# Editing a nanobody against a Heliorestis helix-turn-helix regulator

The target is a helix-turn-helix transcriptional regulator from Heliorestis, possibly just one domain of it.

Target sequence: MVNIASRVRDIRINKGIKQADIAEKMGLRHATYNRLETGARRLRAEHIPLIAEALGVTMAQLFGENTVESEETNKS

Starting nanobody (numbered sequentially, not by an antibody scheme): QVQLQESGGGLVQPGGSLRLSCAASGRLDNVDYMSWFRQAPGKEREFVAVAFVGDGSTFYADSVQGRFTVSRDDAKNTVYLQMNSLKPEDTAVYYCAIDDSSVSGRGYSYWGQGTQVTVSA

Predicted structure:
Amino acid sequence: MVNIASRVRDIRINKGIKQADIAEKMGLRHATYNRLETGARRLRAEHIPLIAEALGVTMAQLFGENTVESEETNKS
Amino acid sequence: QVQLQESGGGLVQPGGSLRLSCAASGRLDNVDYMSWFRQAPGKEREFVAVAFVGDGSTFYADSVQGRFTVSRDDAKNTVYLQMNSLKPEDTAVYYCAIDDSSVSGRGYSYWGQGTQVTVSA
């Protein structure tokens, strides 16, 4: 799914998280994760819980309309 | 094009239940998930629940987890929101929304007109 993938990318960048860290948590090679994030490979429902955990976000933050702006990581 | 129509809203007592429906007119072939949102007076519209097409995976906002259940009837192109243990703070206009992957990827492509849910003592 291209649309949710682009939101995942925005959240990751805003929180300063590396693709390699998410890929490792998901048990994926970095290149495979990159293709999920860019939409070159289809992101499936089974990826959602792992991505949410790796990014430290709730489902409301993933599927909401608005950009995630106030993160706990920004405070530290 | 897709048109969404919510139904099933109403007035209910705290602790009660309601079942909302969202019927799509048209084809959902390019839709990977359908979401429920709600907007209470004076608040921003907020995510409630999502159901993925195909494998039936569902995800919920923390505030409704364990009380609400989303499901889909693939044959009818309809998504349902079963709301149990309703509280006054669940009072809102409830919307369903879809993200059509054939439309540009900046969010939800189509929204219903909404159905009012009122939970009052």

Nothing here has been assayed: all structures and effects on binding are a model's predictions.

## 1. Asp32Glu/Tyr33Phe

Asp32Glu/Tyr33Phe, in the binder's CDR1, ranks higher than the starting design and becomes the running best. The pose shifts, and Phe33 keeps the tyrosine's contact with target Phe63 while adding target Val2. Glu32 only grazes target Arg42, whereas the aspartate forms a salt bridge with it and rests on target Met1. Binder Asp99 picks up target Met1 and Val2. Dropping the hydroxyl may suit the nonpolar surroundings of position 33, but neither edit can be credited alone.

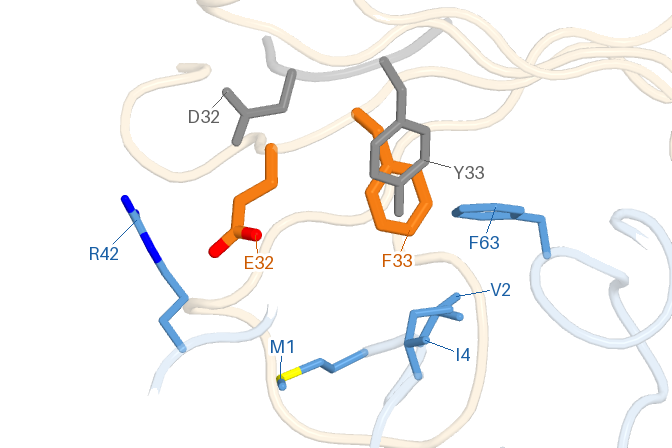
Asp32Glu/Tyr33Phe, with old side chains in gray, new ones in orange, and target Met1, Val2, Ile4, Arg42 and Phe63 in blue. Only one of the repeated predictions is pictured each time, with dashes for its possible hydrogen bonds; a bond that most other predictions lack is treated as absent in the text.

## 2. Gly105Trp/Arg106Lys

The CDR3 pair Gly105Trp/Arg106Lys is predicted to bind more weakly than the running best and is dropped. The backbone hydrogen bond between binder Gly105 and target Met1 disappears, and both new side chains only skim the target. As the pose moves, binder Asp99 also loses target Met1 and Val2. Tryptophan may be too bulky for a loop lying this close to the target's N-terminus, though the lysine could contribute.

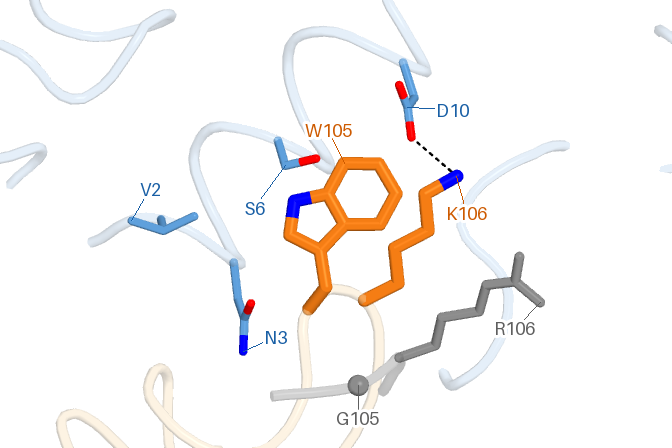
Gly105Trp/Arg106Lys near target Val2, Asn3, Ser6 and Asp10, with the old binder laid onto the new pose.

## 3. Phe33Ala

Phe33Ala is predicted to be severely damaging, so the phenylalanine stays. In the running best, this CDR1 ring lies against target Val2 and Phe63. With only a methyl group left, the model cannot place the binder reliably. Since this is a single edit, it suggests that the ring's hydrophobic bulk helps anchor the whole complex.

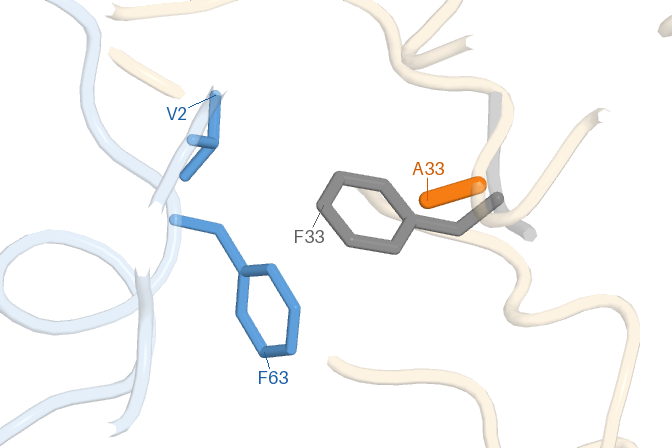
Phe33Ala beside target Val2 and Phe63, with the variant laid onto the earlier design's pose.

## 4. Gly107Leu

With Gly107Leu in CDR3, the nanobody is predicted to bind more tightly, and the edit joins the running best. Glycine offers a backbone hydrogen bond to target Met1, whereas leucine nestles against target Asn3, Ile4, Arg7 and Phe63. Target Asn3 also gains hydrogen bonds from binder Asp99 and the backbones of binder Val103 and Arg106. The added nonpolar surface and new bonds probably outweigh the contacts lost at target Met1 and Val2.

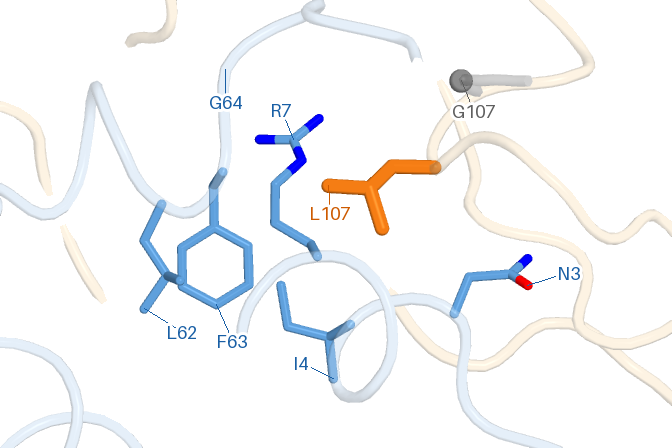
Gly107Leu among target Asn3, Ile4, Arg7 and Phe63, with the old binder laid onto the new pose.

## 5. Glu32Asp/Phe52Ile

Glu32Asp/Phe52Ile ranks about level with the running best and is not kept. Binder Glu32, which by now forms a salt bridge with target Arg42, gives way to an aspartate resting on target Met1. In CDR2, Ile52 retains the ring's contacts with target Ala45 and Phe63 and adds Met1, so an aliphatic side chain appears able to do this job.

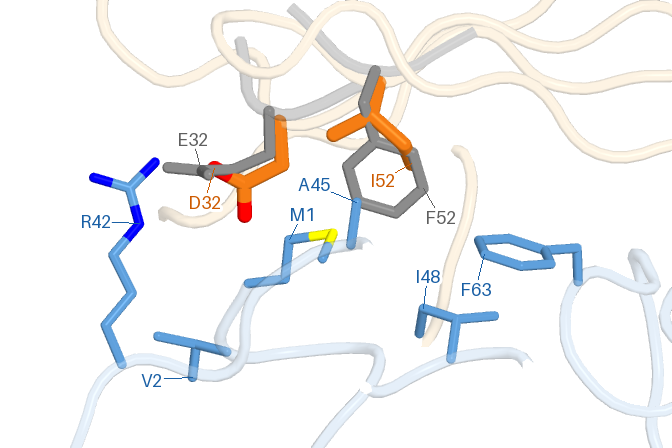
Glu32Asp/Phe52Ile with target Met1, Arg42, Ala45, Ile48 and Phe63.

## 6. Asp99Leu

Asp99Leu is inferior by the score and is discarded. The CDR3 leucine still touches target Asn3 but cannot hydrogen-bond to it as aspartate does. The bond from binder Val103 to that asparagine goes too, as does the salt bridge from binder Glu32 to target Arg42. The likely lesson is that mere contact does not replace a polar partner here.

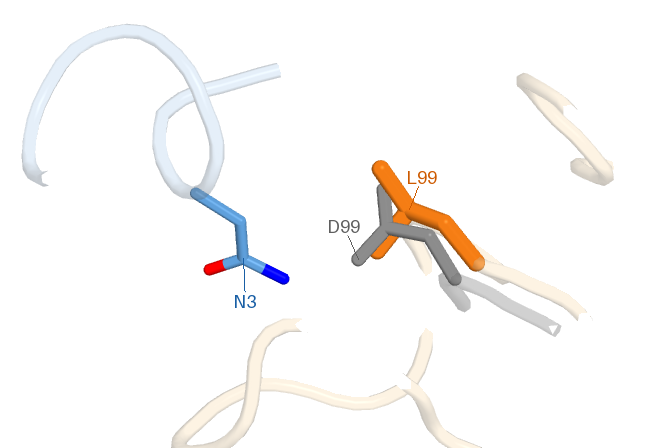
Asp99Leu next to target Asn3.

## 7. Phe59Trp/Leu107Ser

Phe59Trp/Leu107Ser ranks far lower, leaving the running best unchanged. In CDR2, Trp59 covers the same target residues as the phenylalanine: Ala45, Ile48, Pro49, Met59 and Phe63. Binder Ser107 trades the leucine's broad contact for a hydrogen bond to target Arg7, and the backbones of binder Val103 and Arg106 release target Asn3. The visible losses point toward the serine, although a cost from the larger ring cannot be excluded.

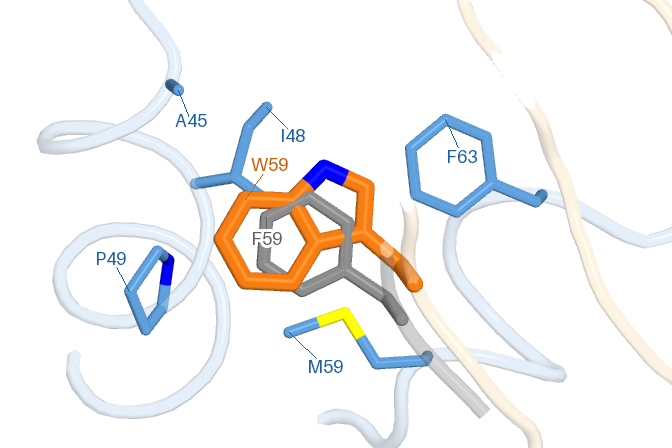
Phe59Trp against target Ala45, Ile48, Pro49, Met59 and Phe63.

## 8. Asp99Asn/Leu107Gly

The Asp99Asn/Leu107Gly variant is predicted to bind much more weakly and is set aside. Binder Asn99 bonds to the backbone of target Val2 instead of to Asn3, and glycine supplies none of the leucine's packing. In the shifted pose, CDR3 loses backbone bonds to target Asn3, and binder Tyr108 no longer lies against target Phe63. Undoing the gain of variant 4 plausibly explains part of the drop.

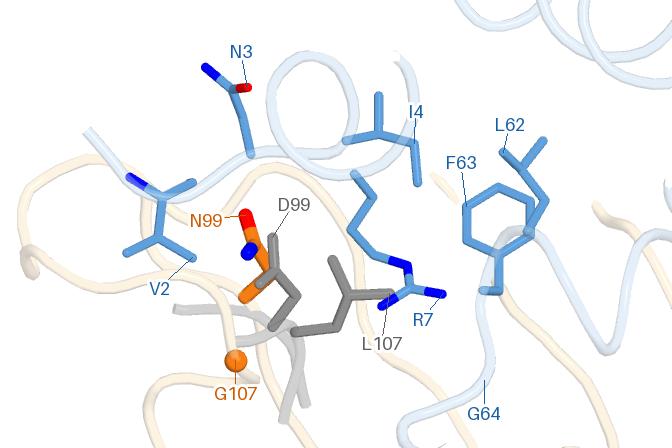
Asp99Asn/Leu107Gly with target Val2, Asn3, Ile4, Arg7 and Phe63.

## 9. Gly105Asn/Leu107Asn

Gly105Asn/Leu107Asn is predicted to be damaging, and neither edit is retained. Binder position 105 has little contact before or after. Binder Asn107 finds a hydrogen bond to the backbone of target Gly64 but gives up the leucine's contacts with target Asn3, Ile4, Arg7 and Phe63. As with serine, a polar bond seems poor compensation for that packing.

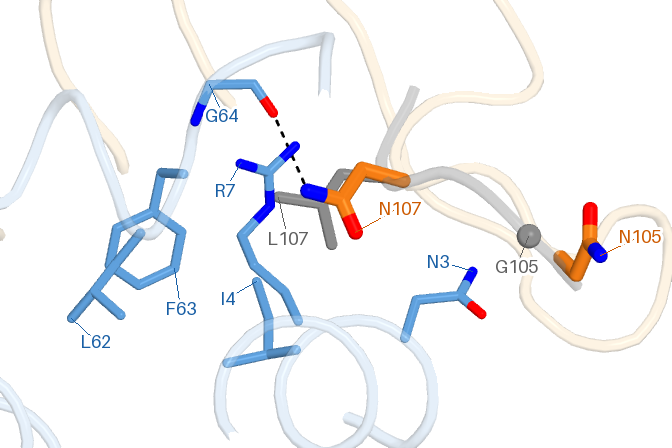
Gly105Asn/Leu107Asn near target Asn3, Ile4, Arg7, Phe63 and Gly64.

## 10. Ser57Ile/Tyr108Lys

By the score, Ser57Ile/Tyr108Lys is far inferior, so the running best stands. No dependable complex emerges, leaving only the old contacts to reason from. Ser57 in CDR2 just brushes target Ala45, while Tyr108 in CDR3 lies against target Phe63 and Glu65 and bonds to the Phe63 backbone. Replacing that ring with a flexible, charged chain is the likelier cause.

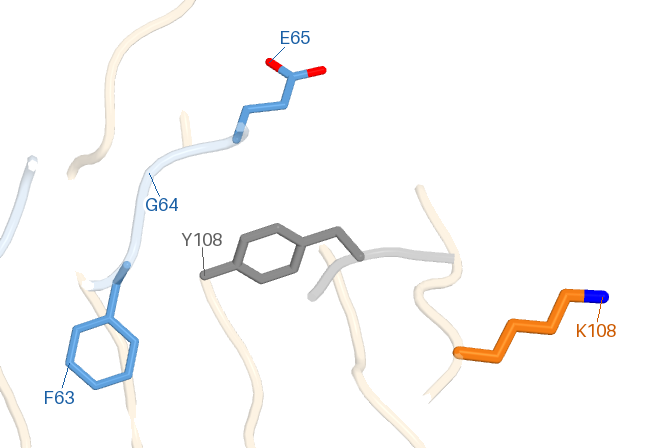
Tyr108Lys by target Phe63, Gly64 and Glu65, with the variant laid onto the earlier design's pose.

## 11. Phe33His/Asp99Asn

Phe33His/Asp99Asn ranks lower and is not carried forward. Binder His33 hardly reaches target Phe63, and binder Asn99 exchanges target Asn3 for the Val2 backbone. Nearby, binder Glu32 and Phe52 pick up target Ile4 while losing Arg42 and Ala45, respectively. A smaller, more polar ring may be a poor partner for target Phe63, but its effect is entangled with the edit at 99.

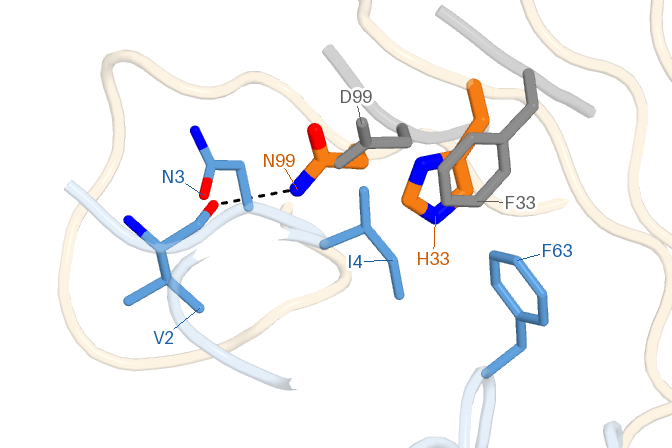
Phe33His/Asp99Asn with target Val2, Asn3, Ile4 and Phe63.

## 12. Phe59Asp/Asp100Ser

A nanobody carrying Phe59Asp/Asp100Ser is predicted to bind far more weakly and is rejected. Its position on the target is uncertain. In the running best, Phe59 spans target Ala45, Ile48, Pro49, Met59 and Phe63, while Asp100 in CDR3 has only a glancing contact with target Asn3. Burying a carboxylate in that hydrophobic patch would be costly, which makes Phe59Asp the stronger suspect.

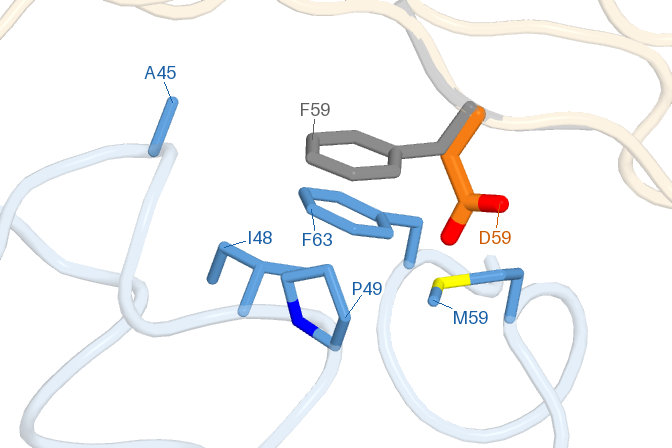
Phe59Asp facing target Ala45, Ile48, Pro49, Met59 and Phe63, with the variant laid onto the earlier design's pose.

## 13. Arg106Thr

Arg106Thr is predicted to be tolerated, with no real gain, so arginine remains. Both residues hydrogen-bond to target Asn3 through the CDR3 backbone. That probably explains why such a change in side-chain length and charge matters so little.

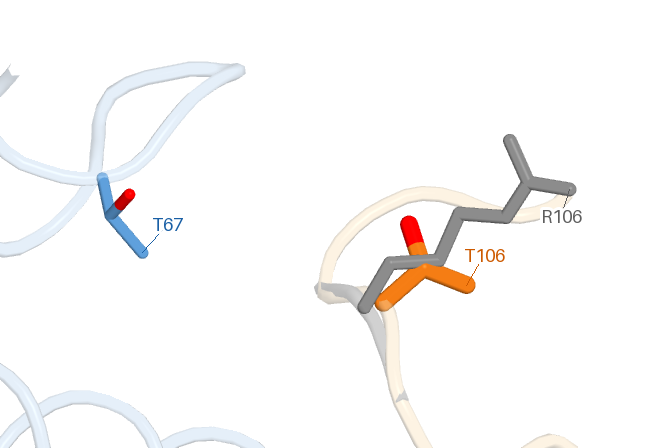
Arg106Thr shown with target Thr67.

## 14. Glu32Asp/Asp99Arg

Glu32Asp/Asp99Arg is about equal by the score and does not replace the running best. Binder Asp32 loses the salt bridge to target Arg42 and finds no lasting substitute. Binder Arg99 lies along target Asn3 and bonds to the Val2 backbone, while binder Val103 and Arg106 lose their bonds to Asn3. The contacts do not explain why these losses cost so little, but position 99 apparently need not be acidic.

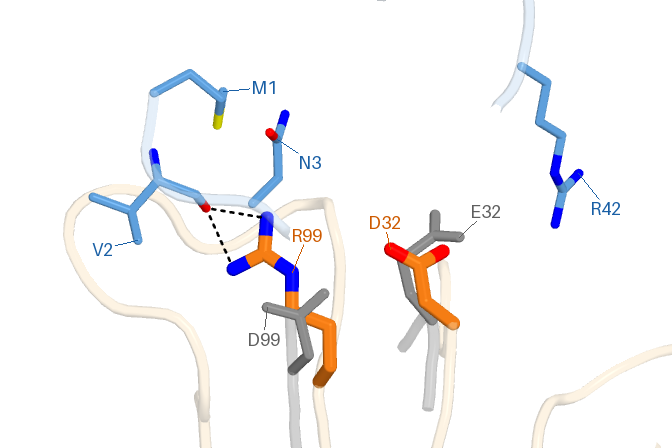
Glu32Asp/Asp99Arg with target Met1, Val2, Asn3 and Arg42.

## 15. Val50Ile/Tyr108Leu

Val50Ile/Tyr108Leu is predicted to be highly damaging and is dropped. Val50 in CDR2 and Tyr108 in CDR3 both contact target Phe63, and after the edits the model finds no convincing binding mode. Both replacements are hydrophobic, so shape may be the issue: isoleucine could crowd the target ring, or leucine could fail to replace a flat aromatic face.

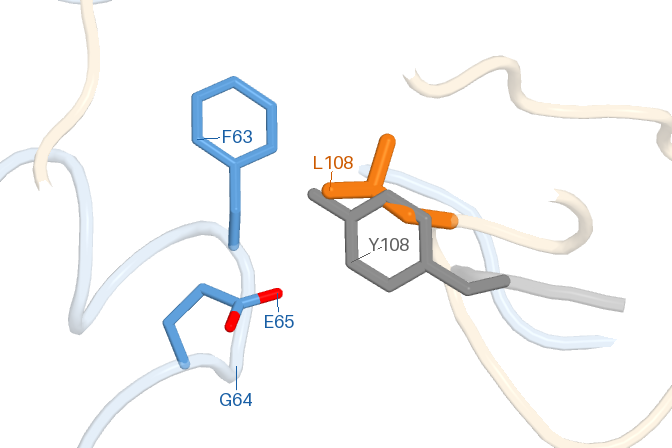
Tyr108Leu with target Phe63, Gly64 and Glu65.

## 16. Val50Glu/Asp99Arg

Val50Glu/Asp99Arg ranks much lower than the running best, which stays in place. The variant cannot be positioned with confidence. Because Asp99Arg is tolerated in variant 14, albeit with a different partner edit, suspicion falls on binder Glu50. It would put a charge where valine makes a nonpolar contact with target Phe63.

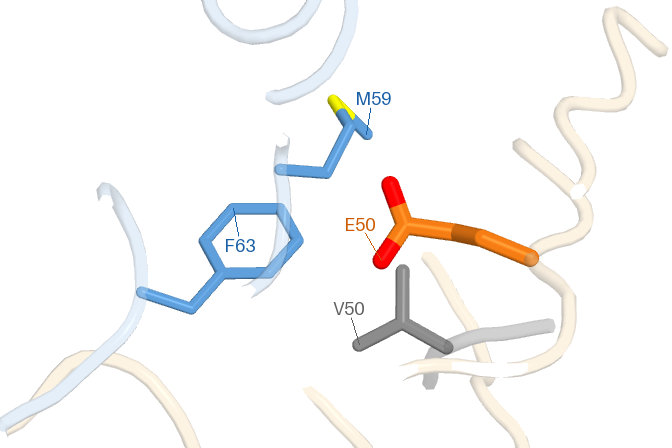
Val50Glu with target Met59 and Phe63.

## 17. Glu32Gln/Phe59Met

With Glu32Gln/Phe59Met, the nanobody is predicted to bind about as tightly as before, and the edits are not adopted. Binder Gln32 swaps the salt bridge to target Arg42 for a hydrogen bond to the backbone of target Met1. The binder's new methionine reaches the same target residues as Phe59, suggesting that this patch accepts a flexible hydrophobic chain in place of a ring.

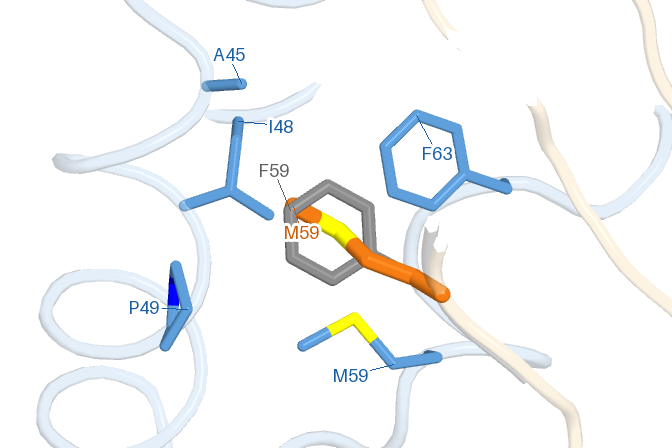
Binder Phe59Met against target Ala45, Ile48, Pro49, Met59 and Phe63.

## 18. Ser57Pro/Phe59Met

The CDR2 pair Ser57Pro/Phe59Met ranks roughly even with the running best and is also left behind. Binder Pro57 settles against target Ala45 and Glu46, where serine makes little contact. The methionine covers the old patch except for target Ala45, and binder Phe52 gains target Ile48. These extra contacts bring no clear predicted benefit.

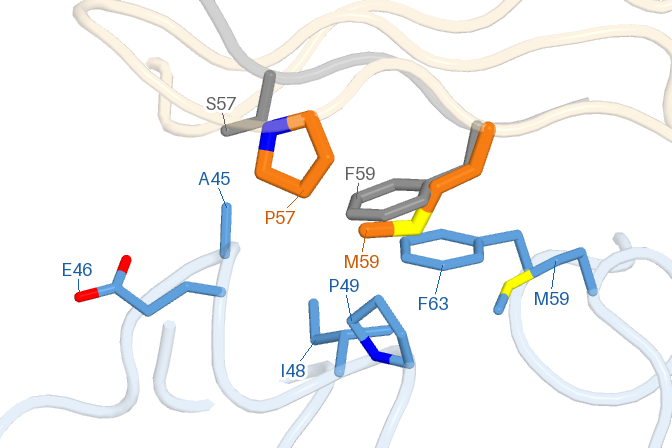
Ser57Pro/Phe59Met with target Ala45, Glu46, Ile48, Pro49, Met59 and Phe63.

## 19. Ser104Pro/Tyr108Phe

Ser104Pro/Tyr108Phe is superior by the score and becomes the running best. Binder Phe108 stays against target Phe63 but gives up the tyrosine's hydrogen bond and its contact with target Glu65. Binder Phe33 gains target Met1 and Ile4, and framework Glu44 bonds to target Asn66. Binder Pro104, like the serine, scarcely meets target Asn3. Proline may stiffen CDR3, or the less polar ring may sit better, and this pair cannot separate the two.

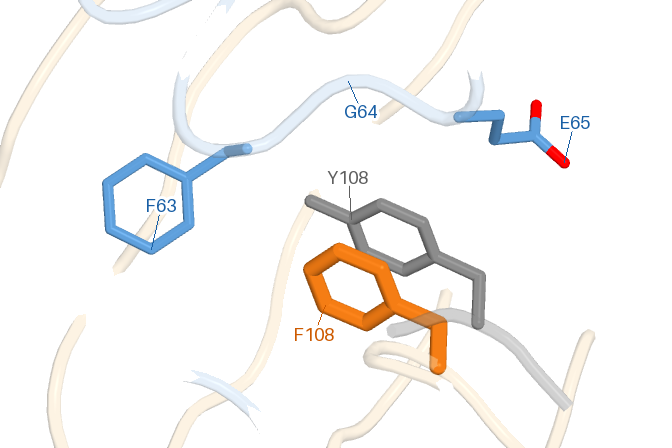
Tyr108Phe beside target Phe63, Gly64 and Glu65.

## The overall best design

Variant 19 is the overall best, carrying Asp32Glu/Tyr33Phe/Ser104Pro/Gly107Leu/Tyr108Phe. It ranks far higher than the starting nanobody, and its interface is predicted with confidence.

Final sequence: QVQLQESGGGLVQPGGSLRLSCAASGRLDNVEFMSWFRQAPGKEREFVAVAFVGDGSTFYADSVQGRFTVSRDDAKNTVYLQMNSLKPEDTAVYYCAIDDSSVPGRLFSYWGQGTQVTVSA

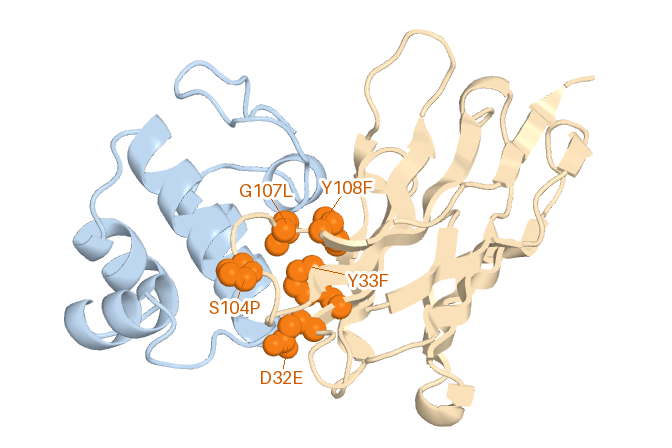
The whole final complex, with the target in pale blue, the binder in pale orange and the side chains that differ from the start as orange spheres.

## What this target wants from a binder

Above all, the predictions favor a hydrophobic enclosure for target Phe63, formed by binder Phe33, Phe47, Val50, Phe52, Phe59, Leu107 and Phe108. Single edits support phenylalanine at 33 and leucine at 107. Paired edits suggest keeping an aromatic ring at 108 and valine at 50, while allowing isoleucine at 52 or methionine at 59, which also covers target Ile48 and Pro49.

Beside this core, they favor hydrogen bonds from CDR3 to target Asn3, supplied by binder Asp99 and the backbones of residues 100, 103, 105 and 106. Position 99 seems to want a side chain that can hydrogen-bond, while 32 and 106 accept other polar residues and 104 accommodates proline. Framework Phe37, Arg45 and Trp111 meet target Glu65, and framework Glu44 meets target Asn66, although these positions, like 47, are untested.

The predictions argue against shrinking binder residue 33, placing glycine or a small polar residue at 107, or putting leucine at 99. Judging from paired edits only, they also disfavor tryptophan at 105, the Val50Ile/Tyr108Leu combination, and charged side chains at 50, 59 or 108, next to the target's Phe63.